Engineer: The target is the bacterial acetyltransferase YpeA: MKEWLPSANWDPVLTVRRAVPADARAIARTYVDCWRRAYAGILPASYLAGLSYEAFERHWKRTLSTGGWAFVSEVEGRIVGVASGGRSRRPRLGRGEIYVLYVDENWQGRGIGRCLFDACHYELAVRRCSGLVVWVLAANPARGFYERLGGVLADENTLEIAGVPLREVAYVWPD

The starting design is an 80-residue minibinder: MRYTAEEVLDMLLEYVREFAEEDGESPDKLIEEIAKYGIFIYEDYLEDNFPDADDEDYFDIQELSLKFAILLAKAIKARR

Here is the predicted structure of the unmutated complex.
Amino acid sequence: MKEWLPSANWDPVLTVRRAVPADARAIARTYVDCWRRAYAGILPASYLAGLSYEAFERHWKRTLSTGGWAFVSEVEGRIVGVASGGRSRRPRLGRGEIYVLYVDENWQGRGIGRCLFDACHYELAVRRCSGLVVWVLAANPARGFYERLGGVLADENTLEIAGVPLREVAYVWPD
Amino acid sequence: MRYTAEEVLDMLLEYVREFAEEDGESPDKLIEEIAKYGIFIYEDYLEDNFPDADDEDYFDIQELSLKFAILLAKAIKARR
């Protein structure tokens, strides 16, 4: 029988929960680290080195205090992933959007990204946002994640970050 | 479209004043952070300031707010 194992201590307890403002520091650390990794070789190294954990902590605290929402994945009390969403930038593609989805590289490949995606997708449905859109840089290899989740390539756009023009593509999930 | 650039600027300046005060930061610093990292004005705030806005209006408000923040940040730097 397995009842002797302290079941909370045998496997790391992975949870996905709604973020609160007190999470802002951990979210900012996770978010900035993800940006630096995702945009390495794409954006100027000086721009990435100059990203401010403190500025993003204030941003996330403000977001979560003023009606914005996010979900975090947590393992043994540590935040290892974050996702957030809201109204779509392109309502014709879908009325809901996931803006951010990041999982710490040491915790990837364990279904955490799917859990965060599903939490966001459900939240958008509860908020009556029909259809879901995700924008991702065209050069980002993480695009395959969205394709495996059934996202359909639907559009592209050009944006500018740090003076660098970047192509991004939209994946959609129709209602 | 159903709002003016002045209305968006006024909203941005109030947003900056309110949240810089809450953070214990200068409004200039918050403007510079918005210019560098972008802005996302949350739905509740937009609904309070622009109750007739639709989703396309929200997109336009976010874009114009960022343009204003970039211009203001340049002016702030020029005064140093």

What is the site like?

Analyst: It is rich in arginine. Target helices present Arg58 and Arg62 near a hydrophobic patch of Leu51, Ala55 and Phe56. Thr66 sits in a loop, and Arg87, Arg89 and Arg95 form another basic region. Every structure and outcome here is a computed prediction, with no binding measured.

Engineer: On the binder, Glu33 in helix 2 touches target Ala55 and pairs with Arg58, while Phe59 in helix 4 rests on target Arg89. E33Y+F59Y: good idea or bad?

Analyst: Bad; predicted binding drops, and the mutant has no reliable pose. Losing the salt bridge may matter, but either swap could be responsible. The start remains the incumbent, our best design so far.

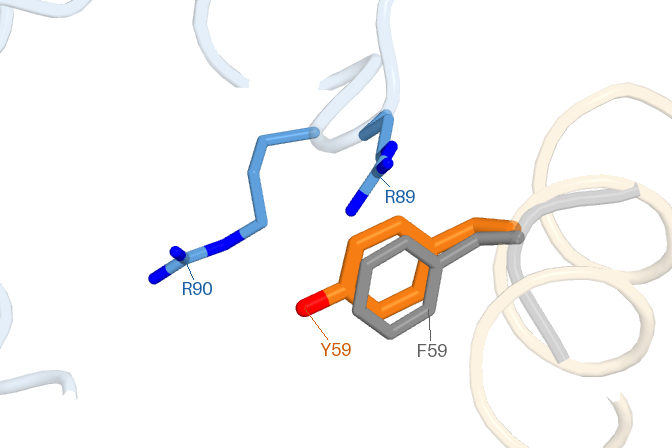
Binder swap F59Y is shown near target Arg89 and Arg90, with the old side chain gray, the new one orange and target residues blue. Only one of the repeated predictions is pictured each time, with dashes for its possible hydrogen bonds; some don't hold up in repeat predictions, and the text doesn't count them.

Engineer: Binder Tyr37 in helix 2 covers the hydrophobic patch and hydrogen-bonds to the backbone of target Ser52. Binder Asp55 in helix 4 pairs with target Arg87 and Arg95 and touches Pro91. How does Y37V+D55W fare?

Analyst: It is predicted to fare worse, with its placement uncertain. Valine probably covers less of the patch, and tryptophan cannot replace the acid's charge.

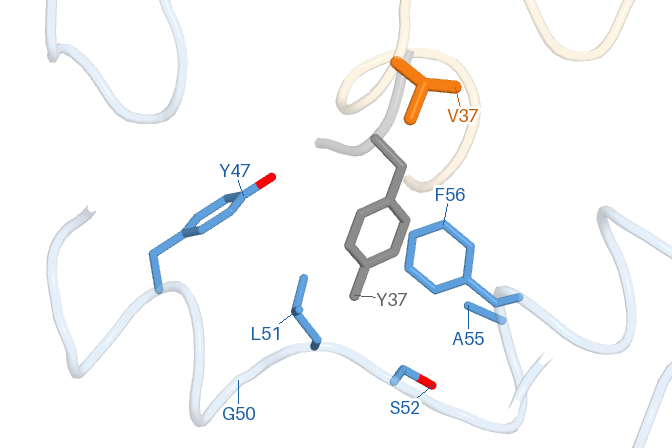
Y37V is overlaid on the earlier pose beside target Leu51, Ser52, Ala55 and Phe56.

Engineer: Binder Asp23 in helix 1 touches target Arg58 and pairs with Arg62. Binder Glu43 in helix 3 forms a salt bridge with target Arg87. Your verdict on D23L+E43Q?

Analyst: A hindrance to modelled binding. No dependable complex emerges, but removing acids that face arginines plausibly weakens the attraction.

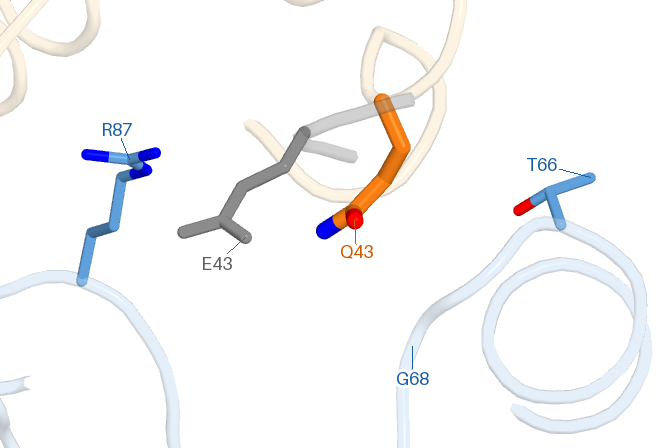
E43Q is overlaid on the earlier pose near target Thr66, Gly68 and Arg87.

Engineer: Binder loop residue Phe40 has no consistent partner, and Phe59 lies against target Arg89. What affinity change is expected for F40D+F59V?

Analyst: A predicted decrease, without a trustworthy pose. Valine may lack the broad face that phenylalanine offers an arginine. The contacts say nothing about F40D's share.

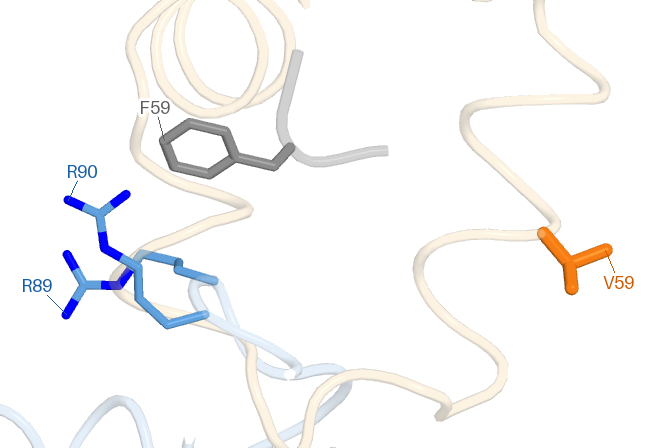
F59V is superimposed on the earlier pose beside target Arg89 and Arg90.

Engineer: Binder loop residue Tyr42 touches target Arg62, Thr63 and Thr66. Binder Glu56 in helix 4 meets target Pro91. Y42V+E56Y: keep or toss?

Analyst: Toss; computed binding worsens, and the docking is unclear. A branched, nonpolar valine may suit this loop poorly, or losing an acid near a basic surface may be the cost.

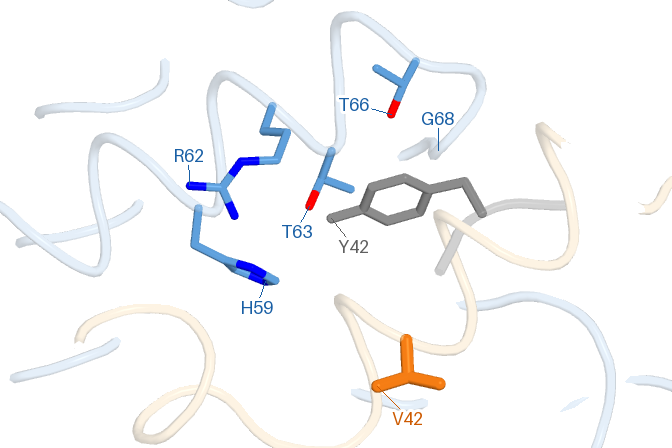
Y42V is overlaid on the earlier pose near target Arg62, Thr63 and Thr66.

Engineer: Binder Lys29 in helix 2 sits near target Arg58, also positive. Binder Asp44 in helix 3 grazes target Thr66 and Gly67. Does K29Y+D44T disrupt association?

Analyst: Yes, in the prediction, which settles on no clear pose. Relieving charge repulsion ought to help, so perhaps tyrosine fits badly or Asp44 matters more than its light contact suggests.

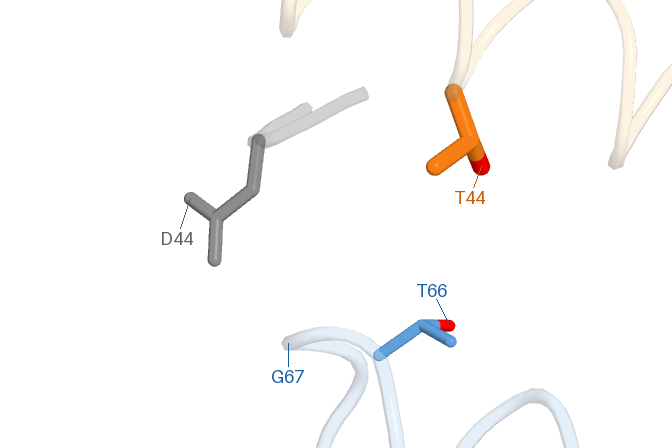
D44T is superimposed on the earlier pose beside target Thr66 and Gly67.

Engineer: In binder helix 1, Tyr15 brushes target Arg62, while Asp23 pairs with that arginine and touches target Arg58. Is Y15E+D23E a good idea or a bad one?

Analyst: A bad one; binding is predicted to fall, and the new contacts cannot be trusted. Extra negative charge is apparently not enough. Aspartate's shorter reach or the tyrosine ring may be needed.

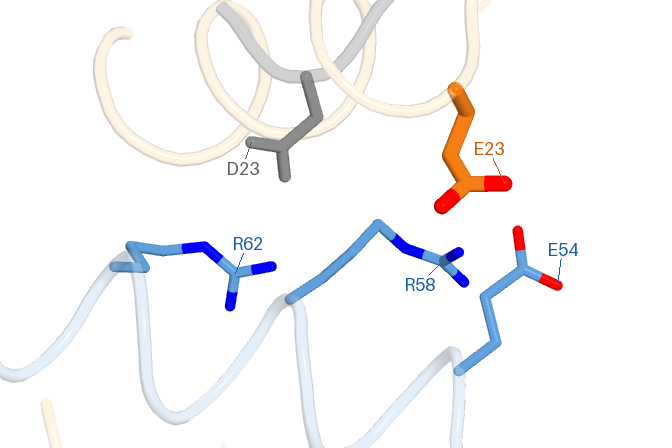
D23E is overlaid on the earlier pose near target Glu54, Arg58 and Arg62.

Engineer: In the binder's loop, Ile39 makes no lasting contact, and Tyr42 lies against target Arg62, Thr63 and Thr66. How does I39F+Y42D compare with the incumbent?

Analyst: It fares far better in the prediction and becomes the incumbent. Phe39 packs against target Ala55, Phe56 and His59, while Asp42 touches and hydrogen-bonds to target Thr66. Binder Phe40 also gains contact with target Arg89. The new ring probably fills surface that isoleucine leaves uncovered, though the swaps arrive together and neither earns sole credit.

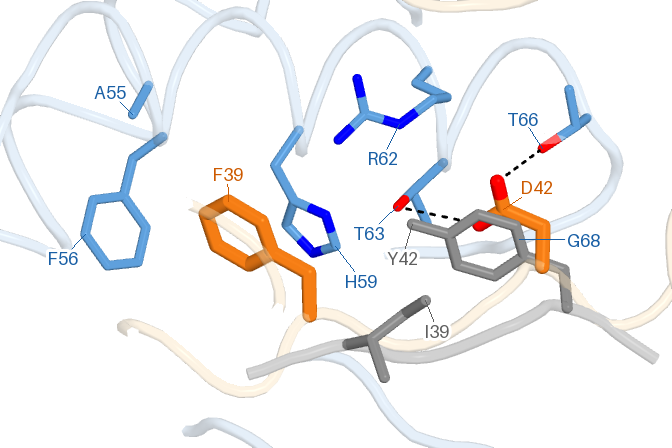
I39F and Y42D are shown with target Ala55, Phe56, His59 and Thr66.

Engineer: In this incumbent, Lys36 in helix 2 leans on target Tyr47, and binder Glu43 pairs with target Arg87. Is K36I+E43Q a help, a hindrance or neither?

Analyst: A hindrance, as modelled. Ile36 makes a backbone hydrogen bond to Tyr47 but lacks the lysine's packing. Gln43 touches Arg87 without a salt bridge, since an amide is neutral. Either loss could explain the decline.

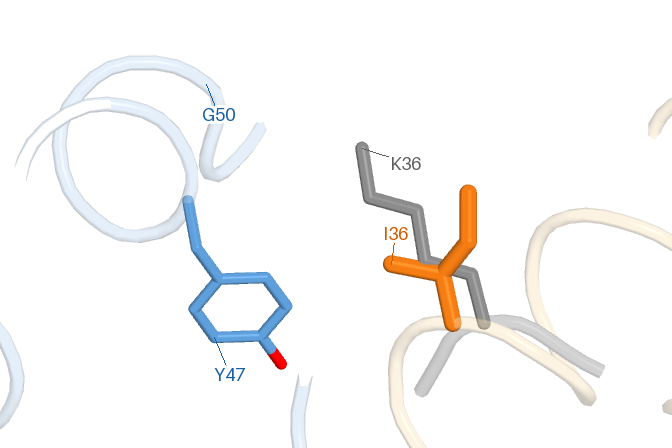
K36I is shown beside target Tyr47 and Gly50.

Engineer: Binder Tyr15 now touches and hydrogen-bonds to target Arg62. Binder Tyr37 covers the hydrophobic patch and bonds to the backbones of target Gly50 and Ser52. What should Y15D+Y37L do to affinity?

Analyst: A large decrease is predicted, with no credible pose. Tyrosine combines a flat packing surface with a hydrogen-bonding hydroxyl. Leucine has no hydroxyl and aspartate no ring, so both swaps may contribute.

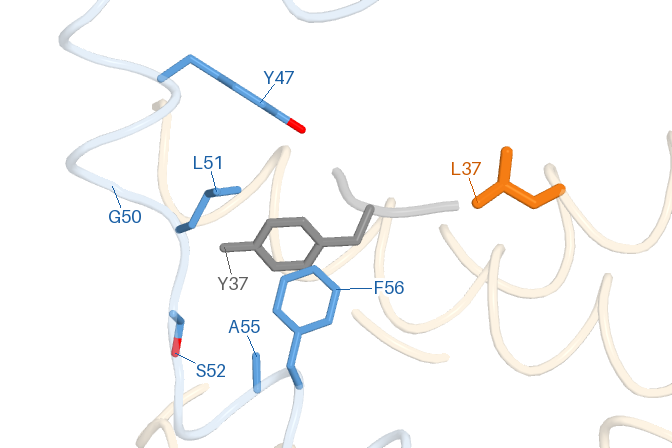
Y37L is overlaid on the earlier pose near target Gly50, Leu51, Ser52, Ala55 and Phe56.

Engineer: Binder Phe39 sits against target Ala55, Phe56 and His59, and binder Glu43 pairs with target Arg87. Keep or toss F39L+E43D?

Analyst: Toss; predicted binding weakens. Leu39 reaches only His59, and binder Tyr37 loses touch with Ala55. Asp43 keeps the salt bridge, and also packs against Arg87 and hydrogen-bonds to its backbone. That makes thinner hydrophobic packing the likelier cause, though it is not isolated.

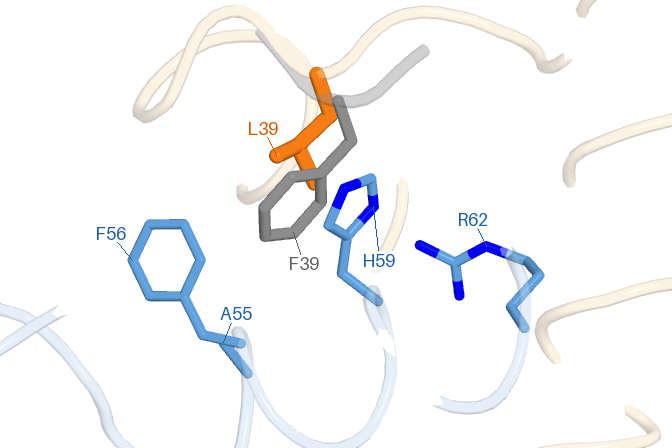
F39L is shown with target Ala55, Phe56, His59 and Arg62.

Engineer: In binder helix 3, Tyr45 has no regular target contact, and Glu47 forms a salt bridge with target Arg87. Does Y45H+E47Y disrupt association?

Analyst: Yes, severely, according to the prediction, and the binder cannot be placed with confidence. Losing the charge pair is a plausible cause. Tyr45 might also support the binder's fold, which these contacts cannot show.

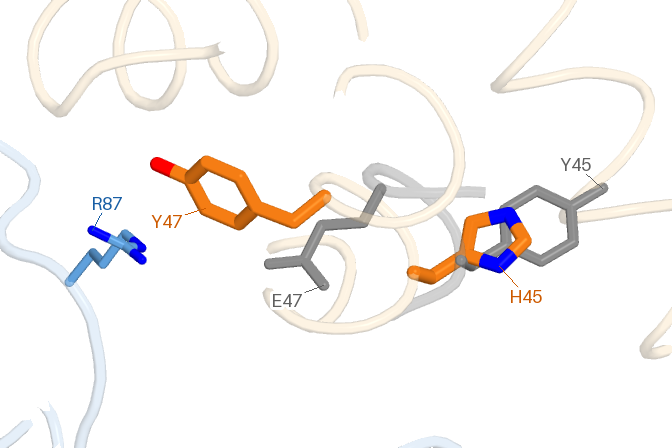
Y45H and E47Y are shown with target Arg87.

Engineer: Binder loop residue Asp42 touches and hydrogen-bonds to target Thr66. D42S: good idea or bad?

Analyst: Good; predicted affinity rises, and this mutant becomes the incumbent. Ser42 makes the same contacts, so they don't explain the gain, although it belongs to this swap alone. A small, neutral, polar side chain may simply sit more comfortably in the loop.

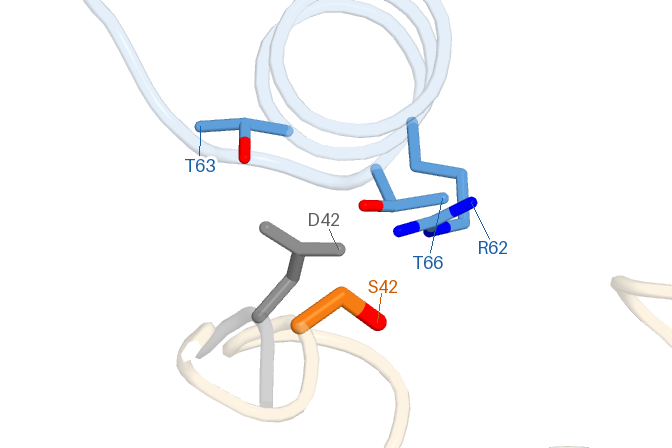
D42S is shown beside target Arg62, Thr63 and Thr66.

Engineer: Binder Phe19 in helix 1 touches target Arg62 and Thr66, and binder loop residue Glu25 rests on target Arg58. How does F19V+E25I fare?

Analyst: Better, as computed, so both swaps join the incumbent. Val19 retains only the Arg62 contact, and Ile25 lies against Arg58. Binder Glu22 gains a salt bridge to Arg62, while Ser42 loses its hydrogen bond to Thr66. The smaller valine may let Arg62 reach Glu22, and isoleucine may suit the hydrocarbon stem of Arg58, but their effects cannot be separated.

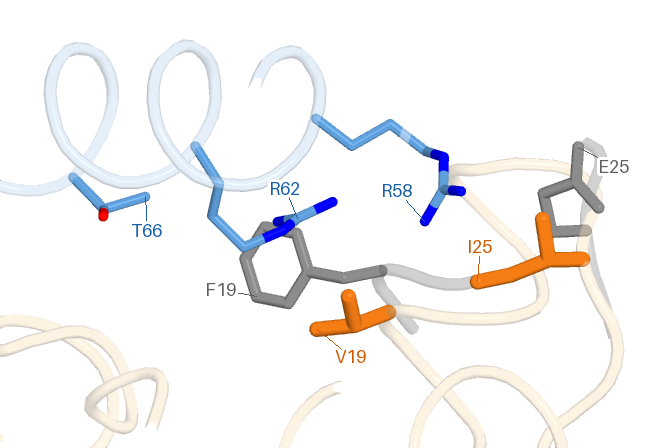
F19V and E25I are shown with target Arg58, Arg62 and Thr66.

Engineer: Binder Glu33 touches target Ala55 and pairs with Arg58, while binder Phe39 covers target Ala55, Phe56 and His59. Your verdict on E33G+F39A?

Analyst: A major hindrance to predicted binding, leaving no reliable pose. Both swaps strip side chains from around Ala55, probably costing packing as well as the salt bridge. Glycine may also loosen helix 2.

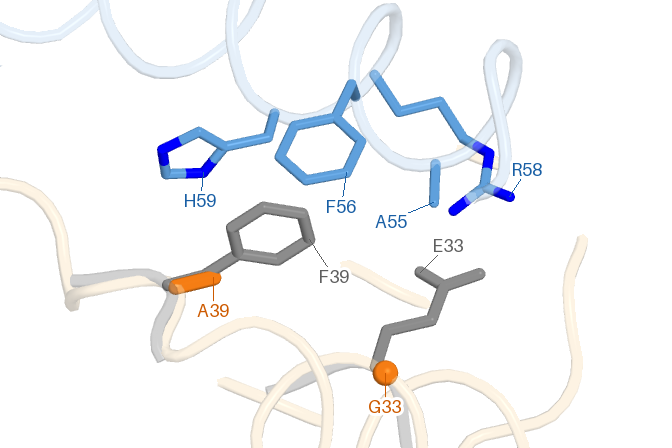
E33G and F39A are overlaid on the earlier pose near target Ala55, Phe56, Arg58 and His59.

Engineer: Which design comes out best overall?

Analyst: The one carrying F19V+E25I+I39F+Y42S relative to the start. It is predicted to bind far better than the start, with a confidently modelled interface.

Its sequence is: MRYTAEEVLDMLLEYVREVAEEDGISPDKLIEEIAKYGFFISEDYLEDNFPDADDEDYFDIQELSLKFAILLAKAIKARR

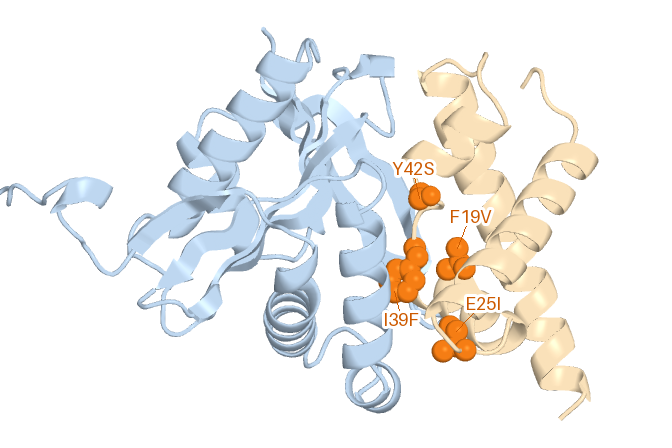
The final complex is shown with the target pale blue, the binder pale orange and the side chains that differ from the start as orange spheres.

Engineer: So what does this target want from a binder?

Analyst: The predictions favor aromatic rings over the hydrophobic patch. Binder Tyr37 covers target Leu51, Ala55 and Phe56 while bonding to nearby backbone, and binder Phe39 extends that cover to target His59. Elsewhere, binder Lys36 lies against target Tyr47, and binder Phe59 against target Arg87, Ser88 and Arg89.

They also favor acids placed to meet the arginines: binder Glu22 and Asp23 for target Arg62, binder Glu33 for target Arg58, and binder Glu43, Glu47 and Asp55 for target Arg87, with Asp55 also reaching target Arg95. At binder position 42, serine is preferred to aspartate, and the aliphatic Val19 and Ile25 are favored as a pair.

They argue against removing the rings at binder positions 15, 37, 39 and 59, or neutralizing the acids at 23, 33, 43, 47 and 55. Those warnings come from paired swaps, so the overall pattern is firmer than the case for any single position.